Engineer: The target is a DUF211 domain-containing protein from Thermofilum, possibly just one domain of it, and the binder is a nanobody.

Target sequence: MEAVRHIKIVLDVLKPREIPVYHLATSLAELENVQQVTVDVIEVDVKTETVKLTVEGTNLDINDVLRHLEETGCSVRSIDSVAVKKG

Starting nanobody: QVQLQESGGGLVQPGGSLRLSCAASGFTFSFNNMYWVRQAPEKGLEWVSVIKLVGGPTYYADSVKGRFTVSRDNAKNTLYLQMNSLKPEDAAQYYCAKIPFGSPPGDYGVRGQGTQVTVSS

A model of the two together, with the target as the first chain:
Amino acid sequence: MEAVRHIKIVLDVLKPREIPVYHLATSLAELENVQQVTVDVIEVDVKTETVKLTVEGTNLDINDVLRHLEETGCSVRSIDSVAVKKG
Amino acid sequence: QVQLQESGGGLVQPGGSLRLSCAASGFTFSFNNMYWVRQAPEKGLEWVSVIKLVGGPTYYADSVKGRFTVSRDNAKNTLYLQMNSLKPEDAAQYYCAKIPFGSPPGDYGVRGQGTQVTVSS
Repeated sequence: MEAVRHIKIVLDVLKPREIPVYHLATSLAELENVQQVTVDVIEVDVKTETVKLTVEGTNLDINDVLRHLEETGCSVRSIDSVAVKKG
Repeated sequence: QVQLQESGGGLVQPGGSLRLSCAASGFTFSFNNMYWVRQAPEKGLEWVSVIKLVGGPTYYADSVKGRFTVSRDNAKNTLYLQMNSLKPEDAAQYYCAKIPFGSPPGDYGVRGQGTQVTVSS
């Protein structure tokens, strides 16, 4: 039984300063099932930026997002929201 | 409301072991990285260990690597620190912590009262 779900997640992410916000957003948008990415910069520090990351997609695999972030040198500190909408 | 409560501290001899526990409530425990930090008298907070969200990888300060093991039980909302081969320099007040949403790195502002670890000379 296959169900189509629209999933929206909000993450607290620590991003290295050298990775532009635009590049983080576009690289995440290239993942399978990702339809929209929003990156809001909350805090800027010497070596890092704290961002609110919102990722939306159809049948989105949260683990793919987490793995991508780790591979790019970002640190996910918490999952702060998960919303699921039927179909 | 968010609450963290540490326990399991005490007095041990050098080379001894202790297991610290931290009971968490008021937030989704499994969705947060959880940290152990410690503070010796007249010193700032020192990061000890992190276990990443859900059941992710663990990382340690060089001073404790190989001797301390952090773990979590997400079903019980409990964080643990197994401390082996304790040294006098490990004596400190130990806190479990989470970083508040949107905070700068190193802001361990959400933590409990701490539990004291004393290593006799």

What is the binding site like?

Analyst: It lies mostly on the target's beta strands and mixes hydrophobic and charged side chains. The nanobody's CDR1 and CDR2 loops meet the target stretch from Ser75 to Ile79, while CDR3 reaches across to target residues including Asp12, Glu43 and Asp80. Numbering is sequential along each chain, with no antibody scheme applied.

Every structure and binding outcome here is predicted, and none is measured. Each design is compared with the reference, the best design so far, which is initially the starting nanobody.

Engineer: What happens with asparagine in place of Gly102, in CDR3?

Analyst: That design is predicted to bind more weakly. The glycine backbone hydrogen-bonds to the target's Asp12, and with asparagine the nanobody has no reliable placement. The loop may need glycine's small size or backbone freedom here.

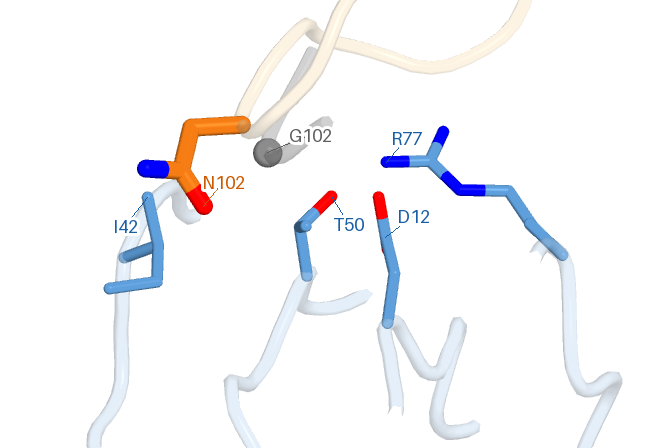
Asparagine in place of Gly102 near target Asp12, Thr50 and Arg77, with the old residue gray, the new one orange and target residues blue. Here and below, any dashes link polar atoms that lie close in one sampled model; the discussion ignores those that don't recur across predictions.

Engineer: And arginine in place of Phe31, in CDR1?

Analyst: The calculation strongly disfavors it. Phe31 rests against the target's Ile79, and their backbones are hydrogen-bonded. The arginine design has no dependable binding geometry, plausibly because a charged group is a poor partner for that hydrophobic surface.

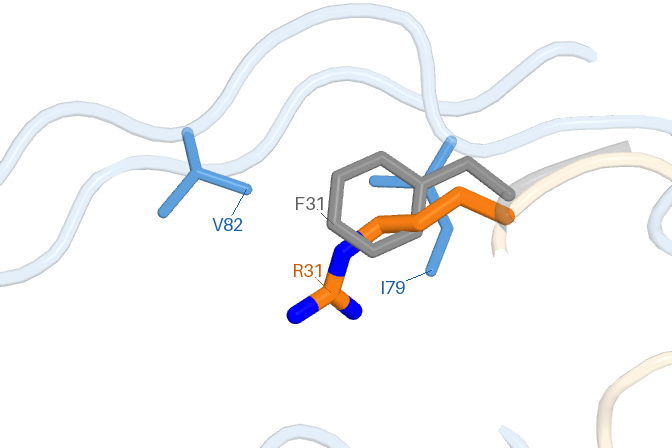
Arginine in place of Phe31, laid onto the reference pose beside target Ile79 and Val82.

Engineer: What about valine in place of Phe31?

Analyst: Predicted binding is weaker. Valine is hydrophobic, but it may be too short to cover the target's Ile79 as the ring does. Its own contacts are unclear because the modelled complex is uncertain.

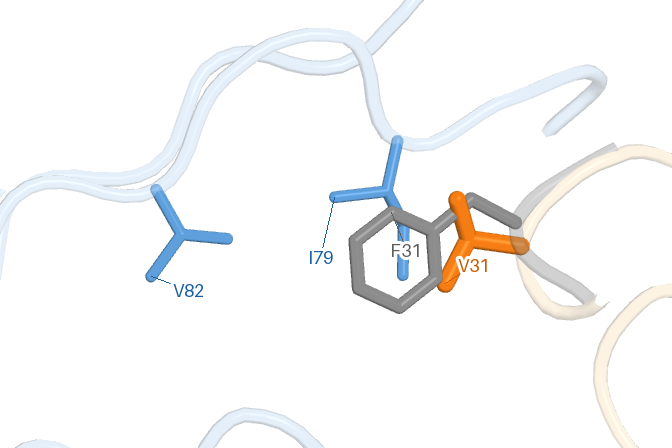
Valine in place of Phe31, superimposed on the reference pose with target Ile79 and Val82.

Engineer: In CDR2, how does glutamate in place of Leu53 fare?

Analyst: It is expected to bind much more weakly. Leucine lies against the target's Val76, Ser78 and Ile79, whereas the glutamate design cannot be positioned with confidence. Burying a carboxylate on that largely nonpolar patch probably costs it favorable interactions with water.

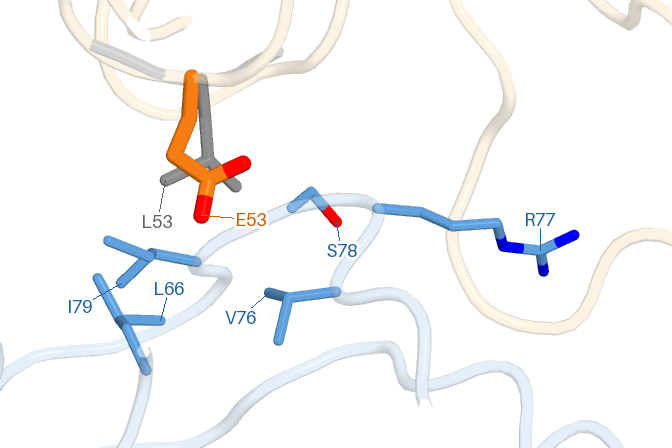
Glutamate in place of Leu53, laid onto the reference pose near target Val76, Ser78 and Ile79.

Engineer: What does tyrosine in place of Phe101 do in CDR3?

Analyst: It is heavily disfavored by the calculation. Phe101 contacts Asp12, Lys52 and Asp80 on the target. Tyrosine adds only a hydroxyl, yet no trustworthy arrangement emerges, which suggests little tolerance for extra length or polarity at the ring's tip.

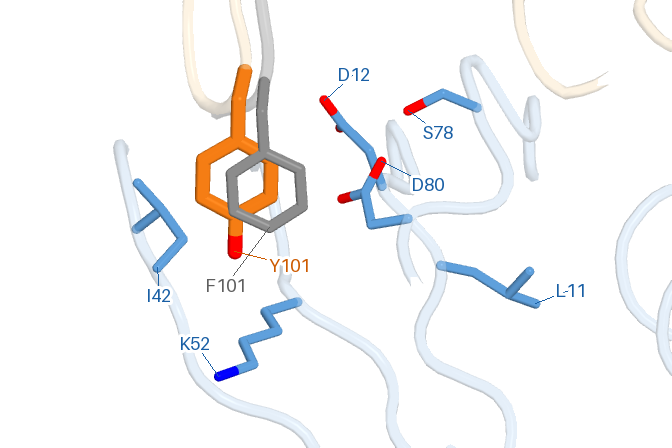
Tyrosine in place of Phe101, among target Asp12, Lys52 and Asp80.

Engineer: And glutamine in place of Pro104, further along that loop?

Analyst: The prediction is for weaker binding. Proline sits against the target's Glu43, and with glutamine the docking becomes uncertain. Since proline restricts its own backbone, it may help hold CDR3 in shape as well as supplying a contact.

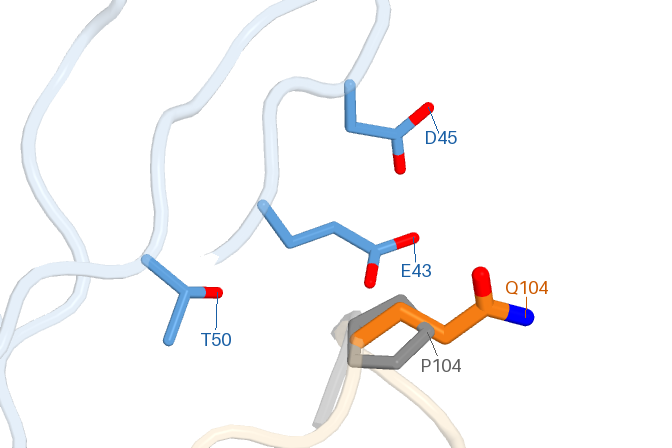
Glutamine in place of Pro104, with target Glu43, Asp45 and Thr50.

Engineer: How about valine in place of Gly102?

Analyst: This design is predicted to bind far more weakly. Its placement is too doubtful to say whether the backbone hydrogen bond to target Asp12 survives. As with asparagine, a side chain seems unwelcome, and valine's branching next to the backbone may be especially hard to accommodate.

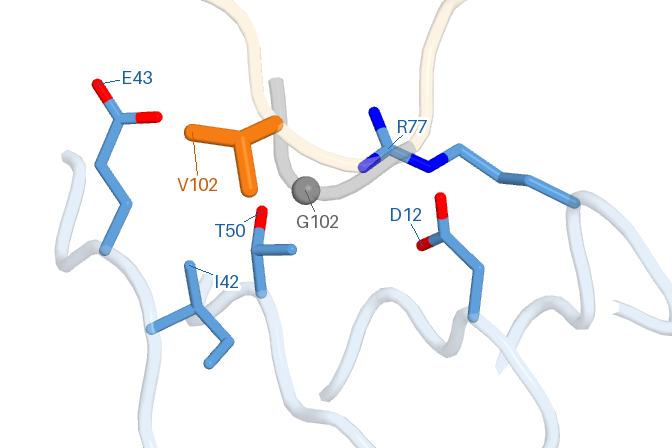
Valine in place of Gly102, near target Asp12, Ile42 and Thr50.

Engineer: What comes of phenylalanine in place of Tyr35, in CDR1?

Analyst: The calculation disfavors it by a wide margin. Tyr35 only grazes the target's Arg77, yet removing its hydroxyl leaves no convincing complex. That slight contact does not explain so large an effect, though the hydroxyl might support the nanobody's own loops.

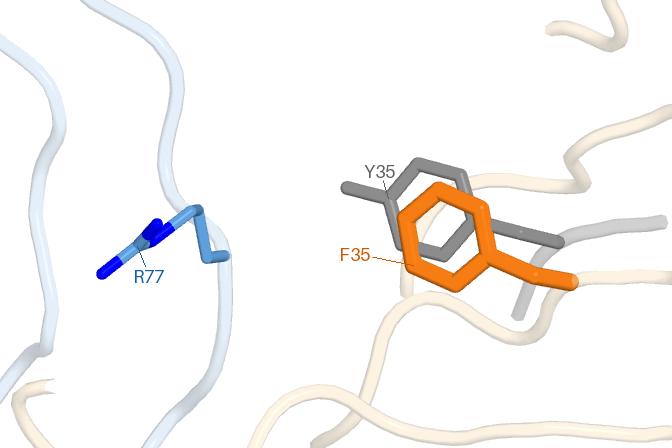
Phenylalanine in place of Tyr35, beside target Arg77.

Engineer: And methionine in place of Phe31?

Analyst: Modelled binding is much weaker, so the starting nanobody remains the reference. The ring's defined contact with target Ile79 gives way to an unresolved interface. Together with valine, this suggests that hydrophobicity alone is insufficient here.

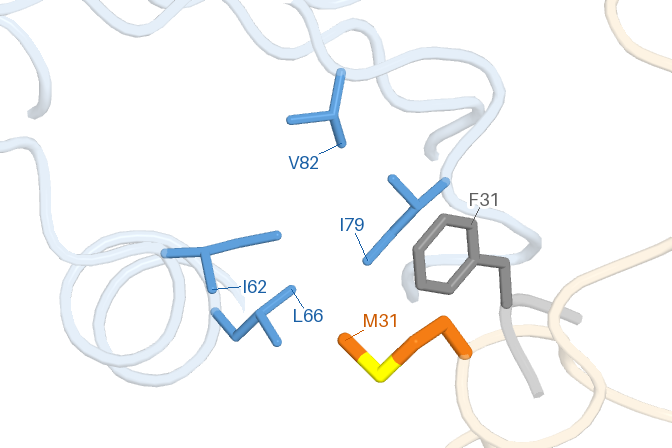
Methionine in place of Phe31, with target Leu66, Ile79 and Val82.

Engineer: What about phenylalanine in place of Leu53?

Analyst: It is predicted to bind much more tightly and becomes the reference. The ring keeps leucine's contacts with target Val76, Ser78 and Ile79 and also reaches Arg77. Its neighbors gain too: the nanobody's Lys52 forms a salt bridge with target Glu70, and its Val54 meets Leu66 and Glu70 on the target's helix. The larger nonpolar side chain may fill the patch better and seat CDR2 against both strand and helix.

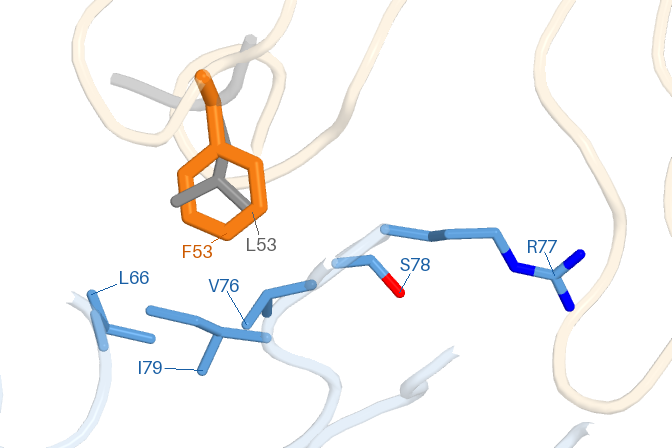
Phenylalanine in place of Leu53, with target Leu66 and Val76 through Ile79.

Engineer: With Phe53 carried forward, what does glutamate in place of Phe101 do?

Analyst: That mutation is strongly disfavored by the calculation. In this reference, Phe101 touches the target's Val10, Asp12, Lys52 and Asp80, while the glutamate design lacks a credible placement. Repulsion from the aspartates and the loss of nonpolar surface probably outweigh any attraction to the lysine.

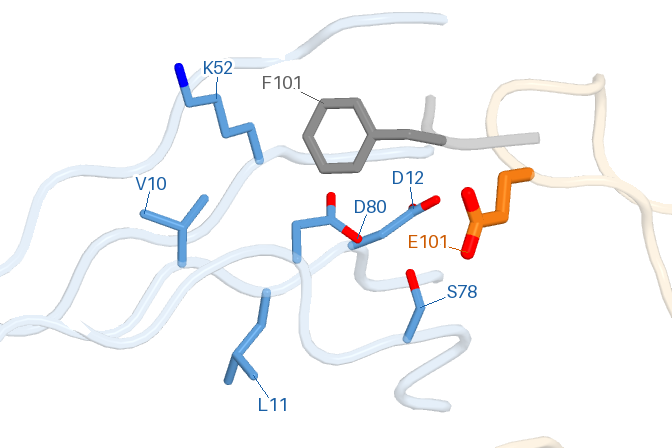
Glutamate in place of Phe101, among target Val10, Asp12, Lys52 and Asp80.

Engineer: How does arginine in place of Val54, in CDR2, compare?

Analyst: Expected binding is far weaker. Valine nestles against the target's Leu66, Glu70 and Val76. Arginine could in principle pair with that glutamate, but no reliable complex supports the idea. A long, charged side chain may fit poorly between the hydrophobic residues.

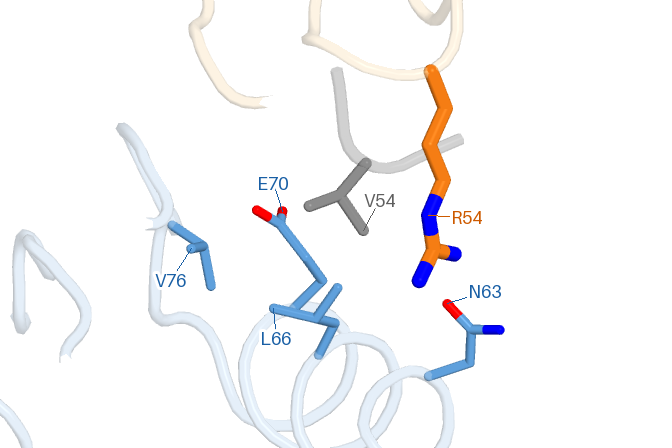
Arginine in place of Val54, overlaid on the reference pose near target Leu66, Glu70 and Val76.

Engineer: What about methionine in place of Phe31, now that Phe53 is present?

Analyst: Again the design is predicted to bind much more weakly. This time methionine retains both the backbone hydrogen bond and the packing with target Ile79, so the contacts alone do not account for the drop. A broad, rigid ring may simply fit that surface better than a flexible chain.

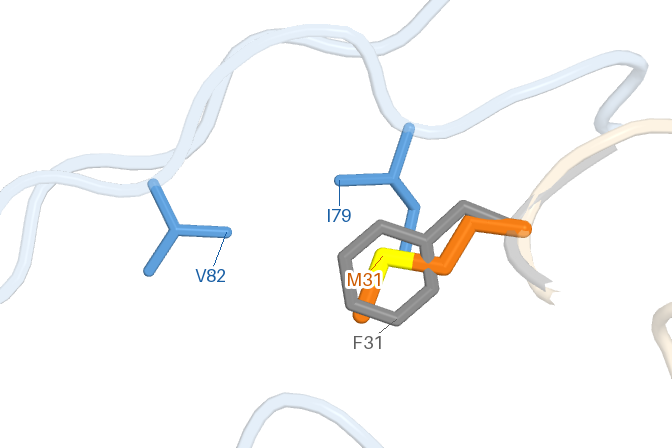
Methionine in place of Phe31, beside target Ile79 and Val82.

Engineer: And aspartate in place of Asn33, also in CDR1?

Analyst: The calculation disfavors it. Both residues lie against the target's Arg77 and bond to it backbone to backbone, but only asparagine hydrogen-bonds to the backbone of target Val76. That fits the chemistry, since an amide can donate a hydrogen bond and a carboxylate cannot. The salt bridge from nanobody Lys52 to target Glu70 also disappears.

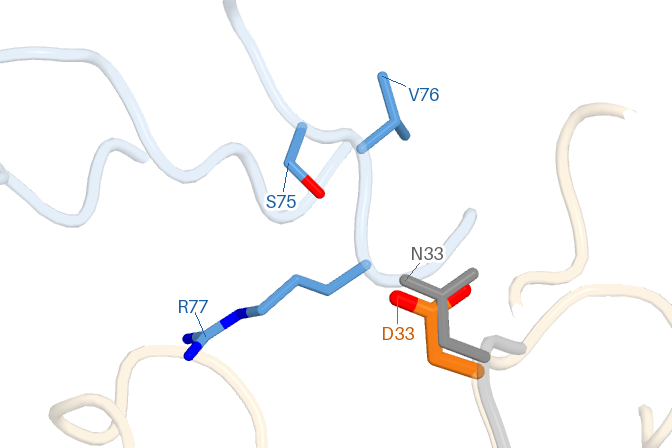
Aspartate in place of Asn33, with target Ser75, Val76 and Arg77.

Engineer: What happens with alanine in place of Lys52 in the nanobody's CDR2?

Analyst: Predicted binding weakens sharply. Lysine pairs with target Glu70 and hydrogen-bonds to target Ser75, whereas alanine makes no lasting contact. Elsewhere, the nanobody's Val54 loses touch with target Glu70, and its Pro105 with target Asp45. The lysine's reach and charge appear to help position the wider interface.

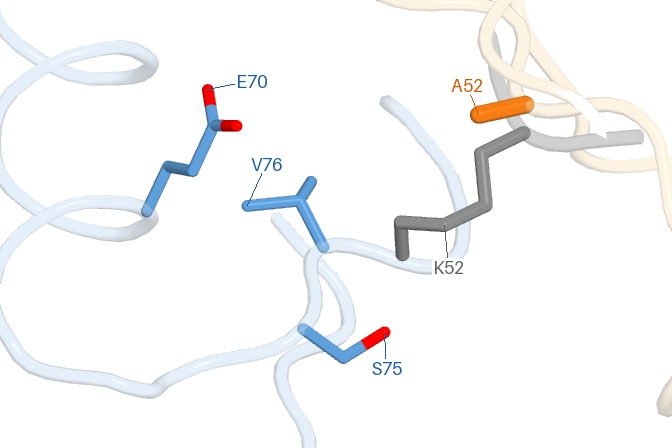
Alanine in place of the nanobody's Lys52, near target Glu70, Ser75 and Val76.

Engineer: How about proline in place of Phe101?

Analyst: This design is favored by the calculation and becomes the reference. Proline stays against the target's Asp12 and Asp80 but gives up the ring's contacts with target Val10 and Lys52. The contacts therefore do not explain the gain. One possibility is that proline holds CDR3 in a suitable shape while remaining compact and nonpolar.

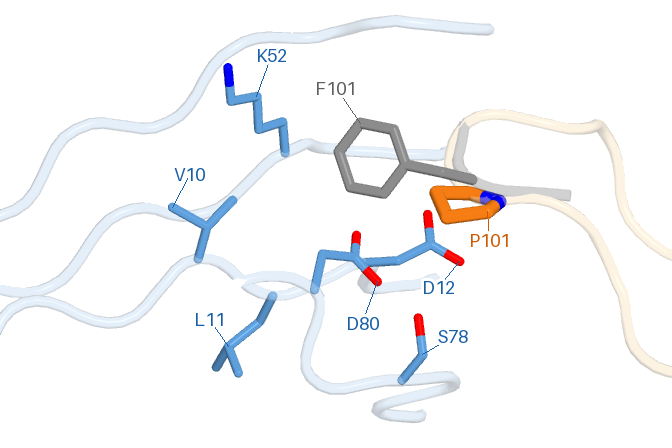
Proline in place of Phe101, with target Val10, Asp12, Lys52 and Asp80.

Engineer: From that reference, what does tyrosine in place of Pro101 do?

Analyst: It is predicted to bind far more weakly, so proline stays. Tyrosine keeps the contact with target Asp80 but loses the one with Asp12. It fares poorly against both phenylalanine and proline, consistent with a position that resists a long side chain with a polar tip.

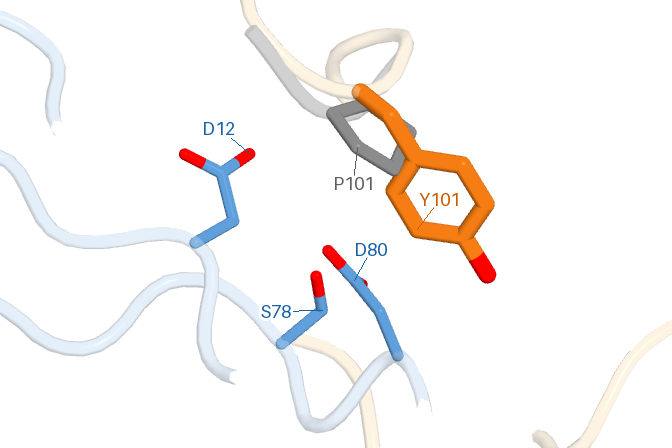
Tyrosine in place of Pro101, near target Asp12, Ser78 and Asp80.

Engineer: Which design ranks highest overall?

Analyst: The one with phenylalanine in place of Leu53 and proline in place of Phe101. It is predicted to bind much more tightly than the starting nanobody.

Its sequence is: QVQLQESGGGLVQPGGSLRLSCAASGFTFSFNNMYWVRQAPEKGLEWVSVIKFVGGPTYYADSVKGRFTVSRDNAKNTLYLQMNSLKPEDAAQYYCAKIPPGSPPGDYGVRGQGTQVTVSS

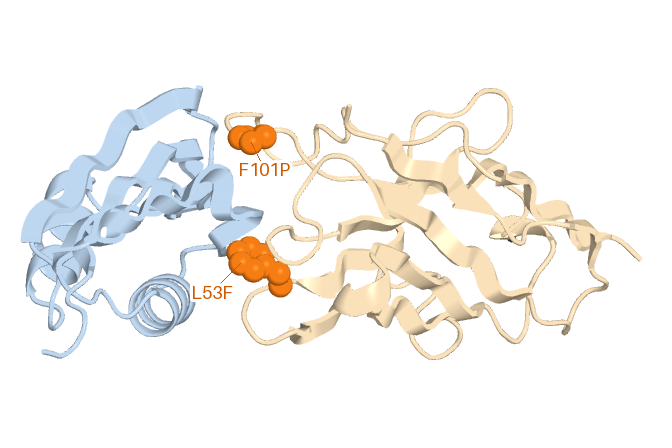
The whole final complex, with the target pale blue, the nanobody pale orange and its Phe53 and Pro101 side chains as orange spheres.

Engineer: What does this target want from a binder, then?

Analyst: The predictions favor backbone pairing along the target's Val76 to Ile79 stretch, backed by aromatic packing. The nanobody's Phe31 and Asn33 supply the pairing, Asn33 adds a side-chain hydrogen bond, and the rings of Phe31 and Phe53 cover the hydrophobic surface. Toward the helix, they favor a long, positive side chain at nanobody position 52 for target Glu70 and Ser75, and a small hydrophobic one at 54 against target Leu66.

In CDR3, the preference seems to be largely for loop shape: proline at 101, glycine at 102 and proline at 104. The backbone of Gly102 bonds to target Asp12 and that of Ser103 to target Thr50 and Arg77, while Pro105 rests on target Leu14.

On the nanobody, the predictions argue against arginine at 31 or 54, acidic residues at 33, 53 or 101, and tyrosine at 101. They also disfavor trading the Phe31 ring for valine or methionine, shortening Lys52, adding a side chain at 102 or putting glutamine at 104. They favor keeping Tyr35 too, despite how little of the target it touches.